# Editing a nanobody against an actinomycete SH3 domain-containing protein

Target, an SH3 domain-containing protein from Actinomycetes: MAGSRVSRKVLRTVGMSLAAVGLAAGANLVTATAGSAAAAISCSGWGHSNKDAGEGYSKGTYALKTGPYAACGNVGGGQTYSGTHLYYHCYVINDYGNSWTYARIDGSSAAGWFSDDNLDDGGALAPC

Starting binder, a 118-residue nanobody (VHH): QVQLQESGGGLVQAGGSLRLSCAASGSTLSLYNVGWYRQAPGKEREFVAAISRSGSSNYADSVKGRFTISRDNAKNTVYLQMNSLKPEDTAVYYCAVRVALGGTSFYWGQGTQVTVSS

Predicted structure:
């Protein structure tokens, strides 16, 4: 794909006036509106698998998220504290250029996305 | 301030073995999870193997069973033992660590060339 951007499935239509019949589905026109950052994010659909043997510790009180953005919801049972131990699965770079690790809290089944800025070692080494 | 230096690359015939080293200076490598990556001409850099601070390791499917990552904290060095080498393993190999800074935070070594001839 174009080297510049990979995403898109986050944006919806477009819309061309849906009353208009059909249409030009053309390129997933990146339609940025007010809040273009919000329109570009998706909290679901980010693939992950357990590829990384890394582990690290939360720097504080944060939560595992349902997607790799702070605005996404919290995973149940996914609250951390300073020193909470996490096992890493893989990382992604979100649409803002920030890296997030999919991780599981040690001793728990809670797993989700965690900002690499909140990990003591910067997060997973294997990409998703 | 961590500096990483890879060594041990070279030319080898298919089926042969090489041992790569990633020596660190300016910081204690035992504080980091450490990864090996490789980049063949015209391709994107791809993950090969990683070893955690606690010594657990994982591998890309294409090298599993042939490559072994290990660490020697007394020498501040991580190794990649590469056995049963194939021509498709030809690439520049990099070691890397993550550092906890905002945004993307990989820190890379300079790389070492591995060439596997038929």
């Amino acid at each position: 794909m174009a080297g510049s951007r990979v995403s898109r499935k986050v944006l919806r239509t477009v819309g061309m006036s849906l009353a208009a019949v059909g249409l030009a589905a053309g390129a997933n026109l990146v339609t940025a509106t007010a809040g273009s950052a919000a329109a570009a994010i998706s909290c679901s659909g980010w693939g992950h698998s357990n590829k990384d043997a890394g582990e690290g510790y939360s720097k504080g009180t944060y939560a595992l998220k349902t997607g790799p953005y702070a605005a996404c919801g919290n995973v149940g049972g996914g609250q951390t504290y300073s020193g909470t131990h996490l096992y890493y699965h893989c990382y992604v770079i979100n649409d803002y250029g920030n890296s997030w690790t999919y991780a599981r809290i040690d001793g728990s089944s809670a797993a989700g996305w965690f900002s690499d800025d909140n990990l003591d070692d910067g997060g997973a080494l294997a990409p998703c | 301030q961590v500096q990483l230096q890879e060594s041990g690359g070279g030319l080898v015939q298919a089926g042969g073995s090489l041992r790569l080293s990633c020596a660190a200076s300016g910081s204690t490598l035992s504080l980091y999870n450490v990864g090996w990556y490789r980049q063949a001409p015209g391709k994107e850099r791809e993950f090969v193997a990683a070893i955690s601070r606690s010594g657990s390791s994982n591998y890309a499917d294409s090298v599993k069973g042939r490559f072994t990552i290990s660490r020697d904290n007394a020498k501040n060095t991580v190794y990649l033992q590469m056995n049963s080498l194939k021509p498709e393993d030809t690439a520049v190999y990099y070691c890397a660590v993550r550092v906890a800074l905002g945004g993307t935070s990989f820190y890379w070594g300079q790389g070492t060339q591995v060439t596997v001839s038929s």

Residues are numbered sequentially along each chain, without an antibody numbering scheme. The site on the target spans K51–K59, Y88, Y91, S99 and the C-terminal stretch D116–P127. It combines acidic side chains (D52, E55, D116, D117, D120, D121) with exposed backbone and a nonpolar patch around L125. The nanobody engages it through all three CDRs and framework residues Y37 and F47.

All structures and binding effects here are computed, not measured. Each mutant is compared with the parent sequence, the best design up to that point.

## 1. L101D

Binder L101, in CDR3, only grazes target D117. Aspartate here is predicted to be tolerated, without improving on the parent sequence. It sits near the like charge of D117, and binder R53 and N58 lose contacts elsewhere. The position may be peripheral enough to escape much repulsion.

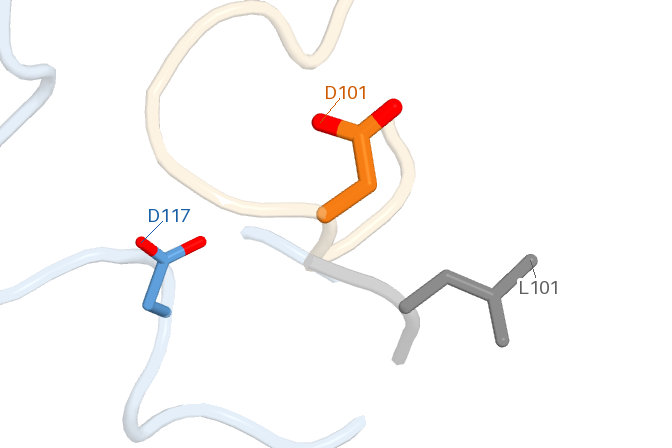
L101D beside target D117, with the old side chain gray, the new one orange and target residues blue. Only one of the repeated predictions is pictured each time, with dashes for its possible hydrogen bonds; the description keeps to bonds found in a majority of the models.

## 2. R98L

Binder R98, in CDR3, forms a salt bridge with target D116, hydrogen-bonds to S99 and the backbone of G122 and A124, and packs against G122, G123 and L125. The leucine mutant is less likely to bind, by the model. In a shifted pose, leucine keeps the packing and reaches target R8, but makes none of the polar contacts. New hydrogen bonds from binder L101 and T104 apparently fail to compensate.

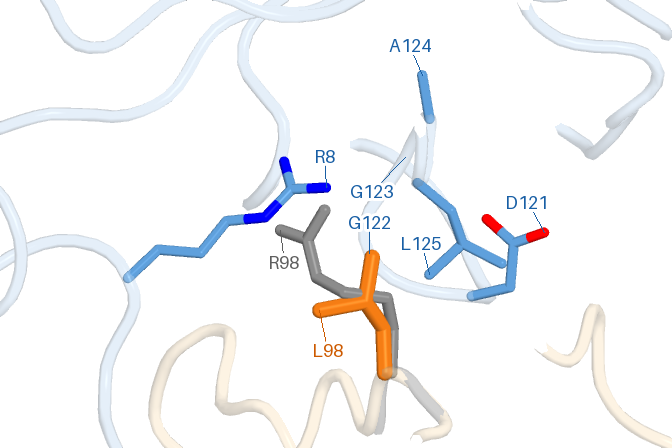
R98L with target R8 and D121–L125, the old binder overlaid on the new pose.

## 3. F106Y

Binder F106, in CDR3, rests against target Y91 and L125. Adding a hydroxyl is predicted to be severely damaging. Tyrosine hydrogen-bonds to Y91 but no longer packs on either residue, which suggests that nonpolar contact is worth more here than the new bond.

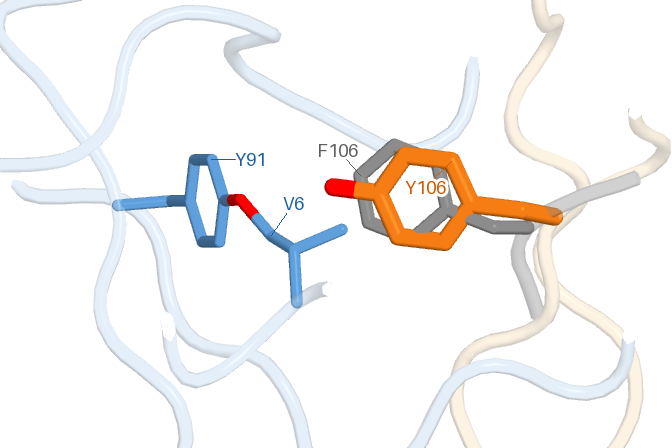
F106Y with target V6 and Y91, the old binder overlaid on the new pose.

## 4. N33E

Binder N33, in CDR1, hydrogen-bonds to target D121 and the backbone of E55. Glutamate comes out about level in the prediction and is not kept. It gives up those bonds and approaches the like charge of target D52, but packs on L125, while binder R98 gains contact with target Y91. The gains may offset the losses.

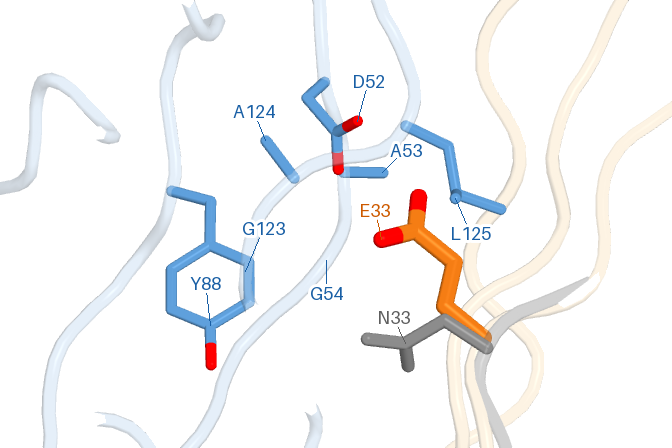
N33E with target D52–G54, Y88 and G123–L125, the old binder overlaid on the new pose.

## 5. R98Y

Tyrosine replaces the binder arginine that links target D116, S99 and the G122–L125 loop. The mutant comes out far behind in the prediction. No reliable pose emerges, so its contacts cannot be read. A rigid, neutral ring is plausibly a poor substitute for a flexible cation.

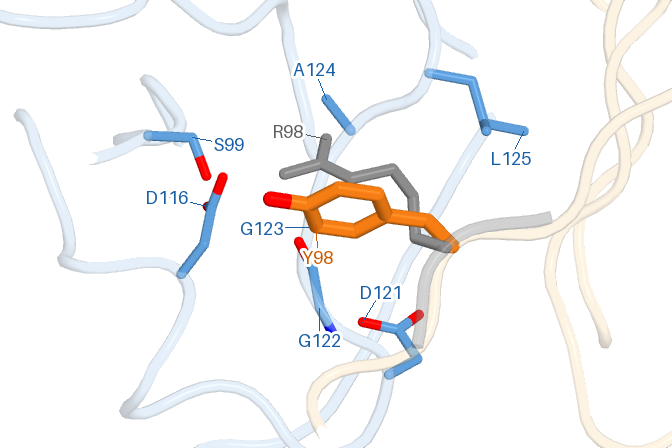
R98Y overlaid on the earlier pose, with target S99, D116 and D121–L125.

## 6. S54D

Binder S54, in CDR2, hydrogen-bonds to target E55. The edit is expected to reduce affinity. Aspartate puts a negative charge beside E55, probably turning a favorable contact into a repulsive one.

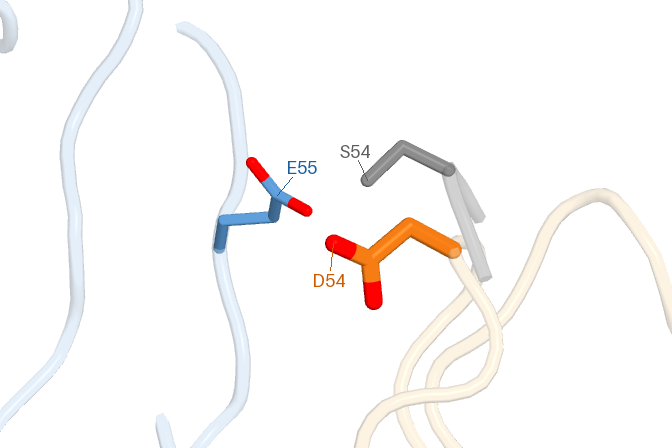
S54D beside target E55.

## 7. N58S

Binder N58, in CDR2, lies against target K51, D52 and A53 and hydrogen-bonds to the backbone of K51 and A53. Serine is predicted to be advantageous, and N58S enters the parent sequence. It keeps the A53 bond and the packing on D52 while releasing K51. The shorter side chain may fit this loop more easily, although the contacts alone do not explain the gain.

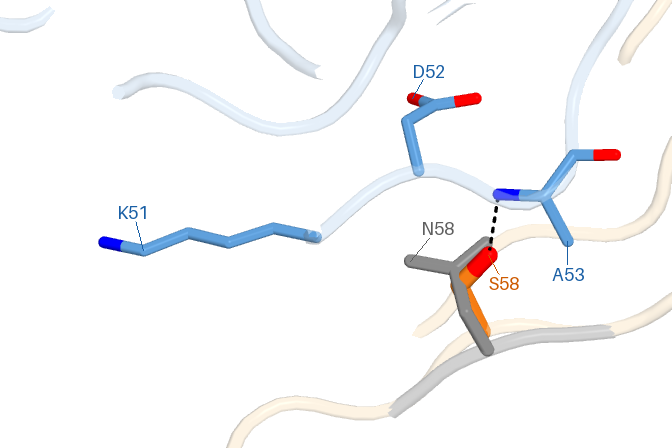
N58S with target K51–A53, the old binder overlaid on the new pose.

## 8. G103R

Binder G103, in CDR3, makes marginal contact with target D117. The arginine mutant is about as likely to bind, by the model, so glycine stays. Arginine hydrogen-bonds to the backbone of target G97 instead of pairing with D117, and binder S56, R98 and T104 add contacts. A bond at the exposed edge of the site may be worth little.

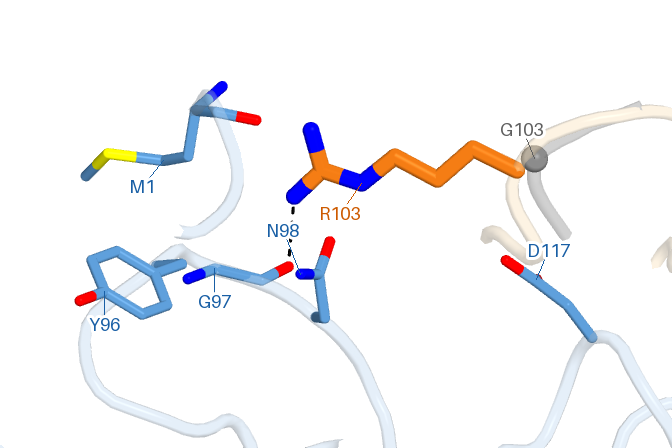
G103R with target M1, Y96–N98 and D117.

## 9. R98K

Lysine replaces binder R98, which still contacts target D116, S99, G122, A124 and L125. This edit is expected to enhance affinity, and the parent sequence becomes N58S/R98K. Lysine retains the D116 salt bridge, the bonds to S99 and the A124 backbone, and the packing on G122 and L125.

The pose shifts: binder T104 gains contacts with target D116 and D117, and binder S56 with target A53, while binder S54 loses its bond to target E55. The slimmer cation may let CDR3 settle more closely while preserving the charge pair.

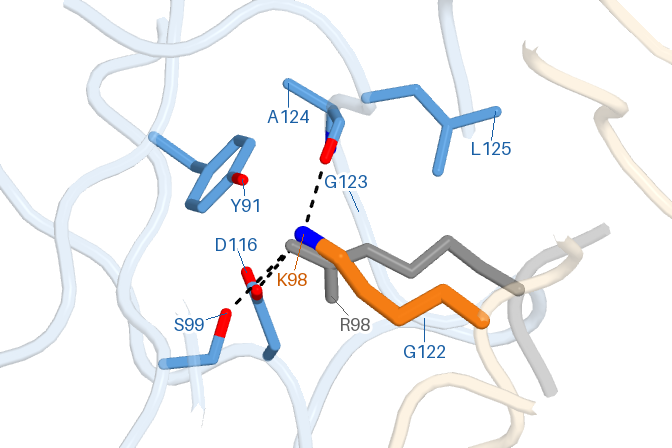
R98K with target Y91, S99, D116 and G122–L125.

## 10. G103I

Isoleucine replaces binder G103, at the fringe of target D117. The mutant comes out roughly even in the prediction and is not carried forward. Isoleucine also scarcely reaches D117, though binder A100 and T104 gain contacts. As with arginine, there seems to be room for a side chain but little for it to do.

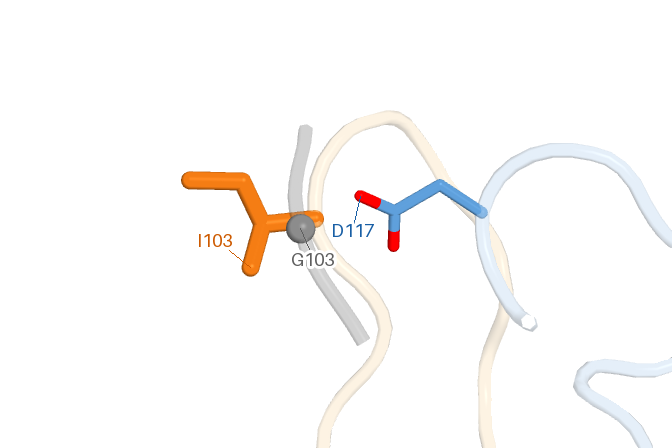
G103I beside target D117.

## 11. K98Y

Binder K98 pairs with target D116, bonds to S99 and the A124 backbone, and packs on G122 and L125. With tyrosine, the design is far less likely to bind, by the model. The ring lies against target R8, D121 and L125 in a shifted pose, and binder T104 loses contacts with target D116 and D117. Packing apparently cannot replace the lysine's polar network.

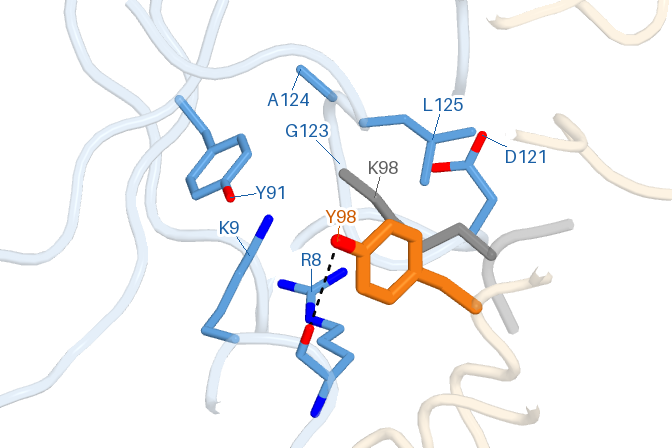
K98Y with target R8, K9, Y91, D121 and G123–L125.

## 12. R53Y

Binder R53, in CDR2, forms salt bridges with target D120 and D121. Tyrosine is predicted to be damaging. It merely brushes target E55, G56, Y57 and D121, so the likely cost is the loss of a positive charge facing the aspartates.

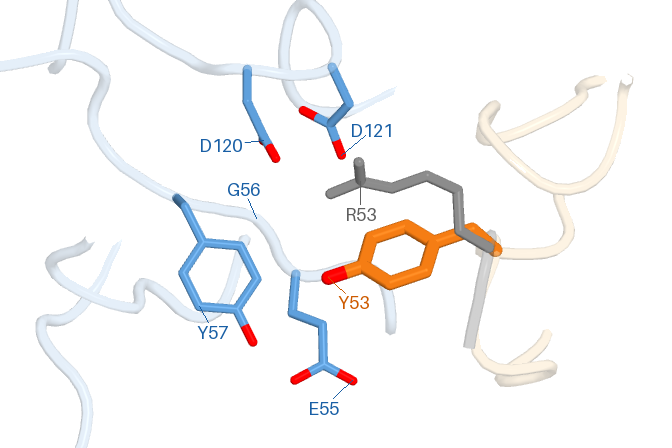
R53Y with target E55–Y57, D120 and D121.

## 13. S58G

Binder S58 hydrogen-bonds to the backbone of target A53. Removing its side chain is expected to reduce affinity. Glycine has only faint contact with target K51 and D52, the pose shifts, and binder K98 and T104 lose hydrogen bonds. The serine bond may help hold the nanobody in register, so smallness alone is not enough.

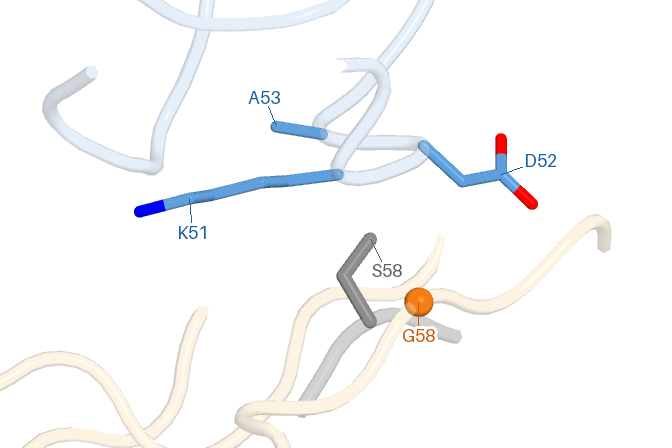
S58G with target K51–A53.

## 14. N33I

In the current parent sequence, binder N33 hydrogen-bonds to target D121 and packs on L125. The isoleucine mutant comes out far behind in the prediction. It packs against target Y88, D121 and L125 in a shifted pose, without the bond. Since glutamate also loses that bond and is tolerated, the likelier problem is a branched, nonpolar side chain pressed against D121.

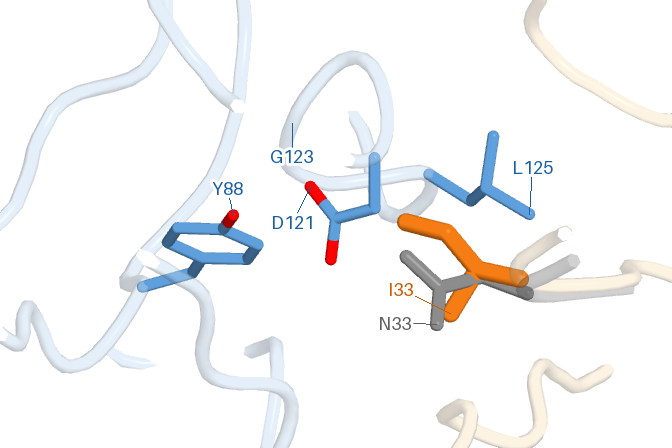
N33I with target Y88, D121, G123 and L125.

## 15. K98V

Valine replaces binder K98, the partner of target D116, S99 and the A124 backbone. The edit is predicted to be highly damaging. Valine packs on target R8, G122 and L125 but makes no polar contacts, and as the pose shifts, binder F106 leaves target Y91. Every neutral residue tried here falls behind, pointing to a need for a long, positively charged side chain.

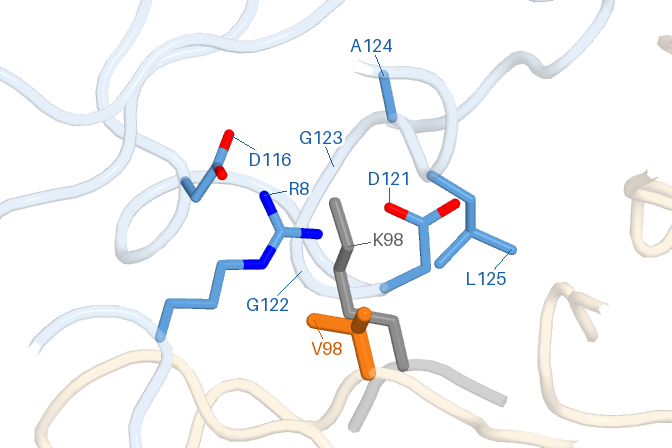
K98V with target R8, D116 and D121–L125.

## 16. S58Y

Tyrosine replaces binder S58, which bonds to the backbone of target A53. The mutant is less likely to bind, by the model. Tyrosine keeps that bond, adds one to the target L125 backbone, and packs on D52, A53 and A126. However, the pose shifts and binder S56 loses its packing on target A53. The ring's bulk may cost more than its contacts return.

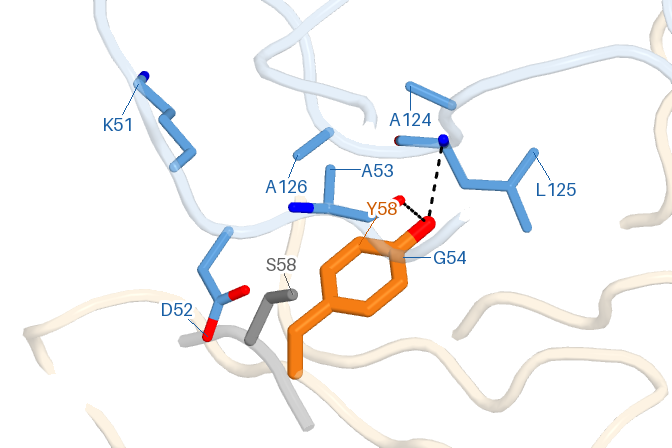
S58Y with target K51–G54 and A124–A126.

## 17. F106Y

This edit is now made in the N58S/R98K parent sequence, where binder F106 still packs on target Y91 and L125. It is expected to reduce affinity, though less sharply than before. Tyrosine again trades that packing for a hydrogen bond to Y91, and the shifted pose costs binder T104 contacts with target D116 and D117. The repeat supports a preference for a nonpolar ring.

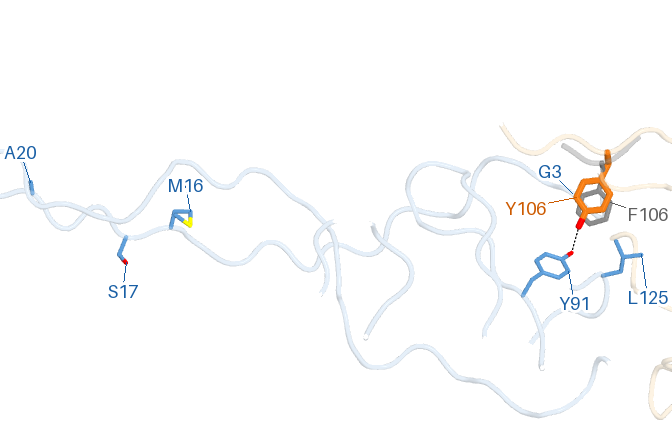
F106Y with target G3, M16, S17, A20, Y91 and L125.

## 18. V34M

Binder V34, in CDR1, is barely in contact with target L125. Methionine comes out behind in the prediction. Its contact with L125 is equally slight, so the interface offers no explanation. This position usually faces the nanobody core, where a longer side chain could disturb packing.

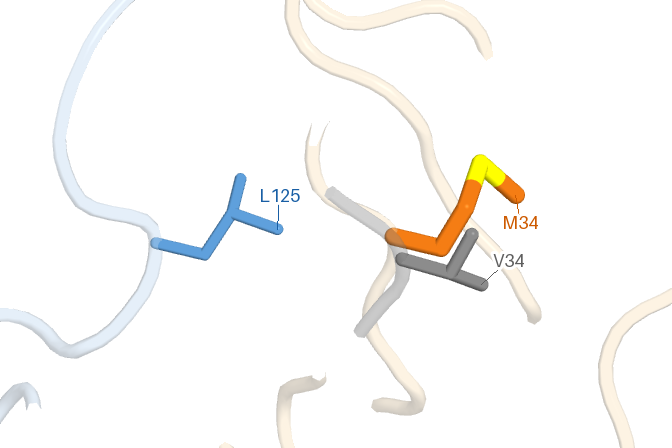
V34M near target L125.

## The final design and the target's preferences

The best design is N58S/R98K, which has a confidently modelled interface and comes out far ahead of the starting binder in the prediction.

Final sequence: QVQLQESGGGLVQAGGSLRLSCAASGSTLSLYNVGWYRQAPGKEREFVAAISRSGSSSYADSVKGRFTISRDNAKNTVYLQMNSLKPEDTAVYYCAVKVALGGTSFYWGQGTQVTVSS

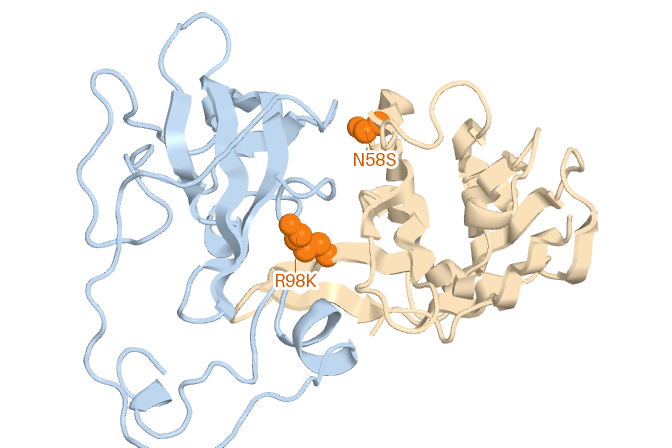
The final complex, with the target pale blue, the binder pale orange and the side chains that differ from the start as orange spheres.

The predictions favor positive charges placed against the target's aspartates. Binder position 98 does best with lysine, which reaches target D116, S99 and the A124 backbone, and arginine is next. Binder R53 supplies the charge for target D120 and D121.

Around target L125, the predictions favor nonpolar packing, with phenylalanine at binder 106. Binder F47 and A50 also cover this patch, while Y37 bonds to its backbone and T104 engages target D116 and D117, though these four binder positions are untested. Binder 58 does best with a small hydrogen-bonding side chain, serine, and binder 33 with a polar one. The edits tried at binder 101 and 103 make little difference.

The predictions argue against neutral replacements at binder 98 or 53, aspartate at 54, tyrosine at 106, isoleucine at 33, methionine at 34, and glycine or tyrosine at 58. Added contacts alone are a poor guide, and the favored edits are modest ones that preserve the key polar interactions.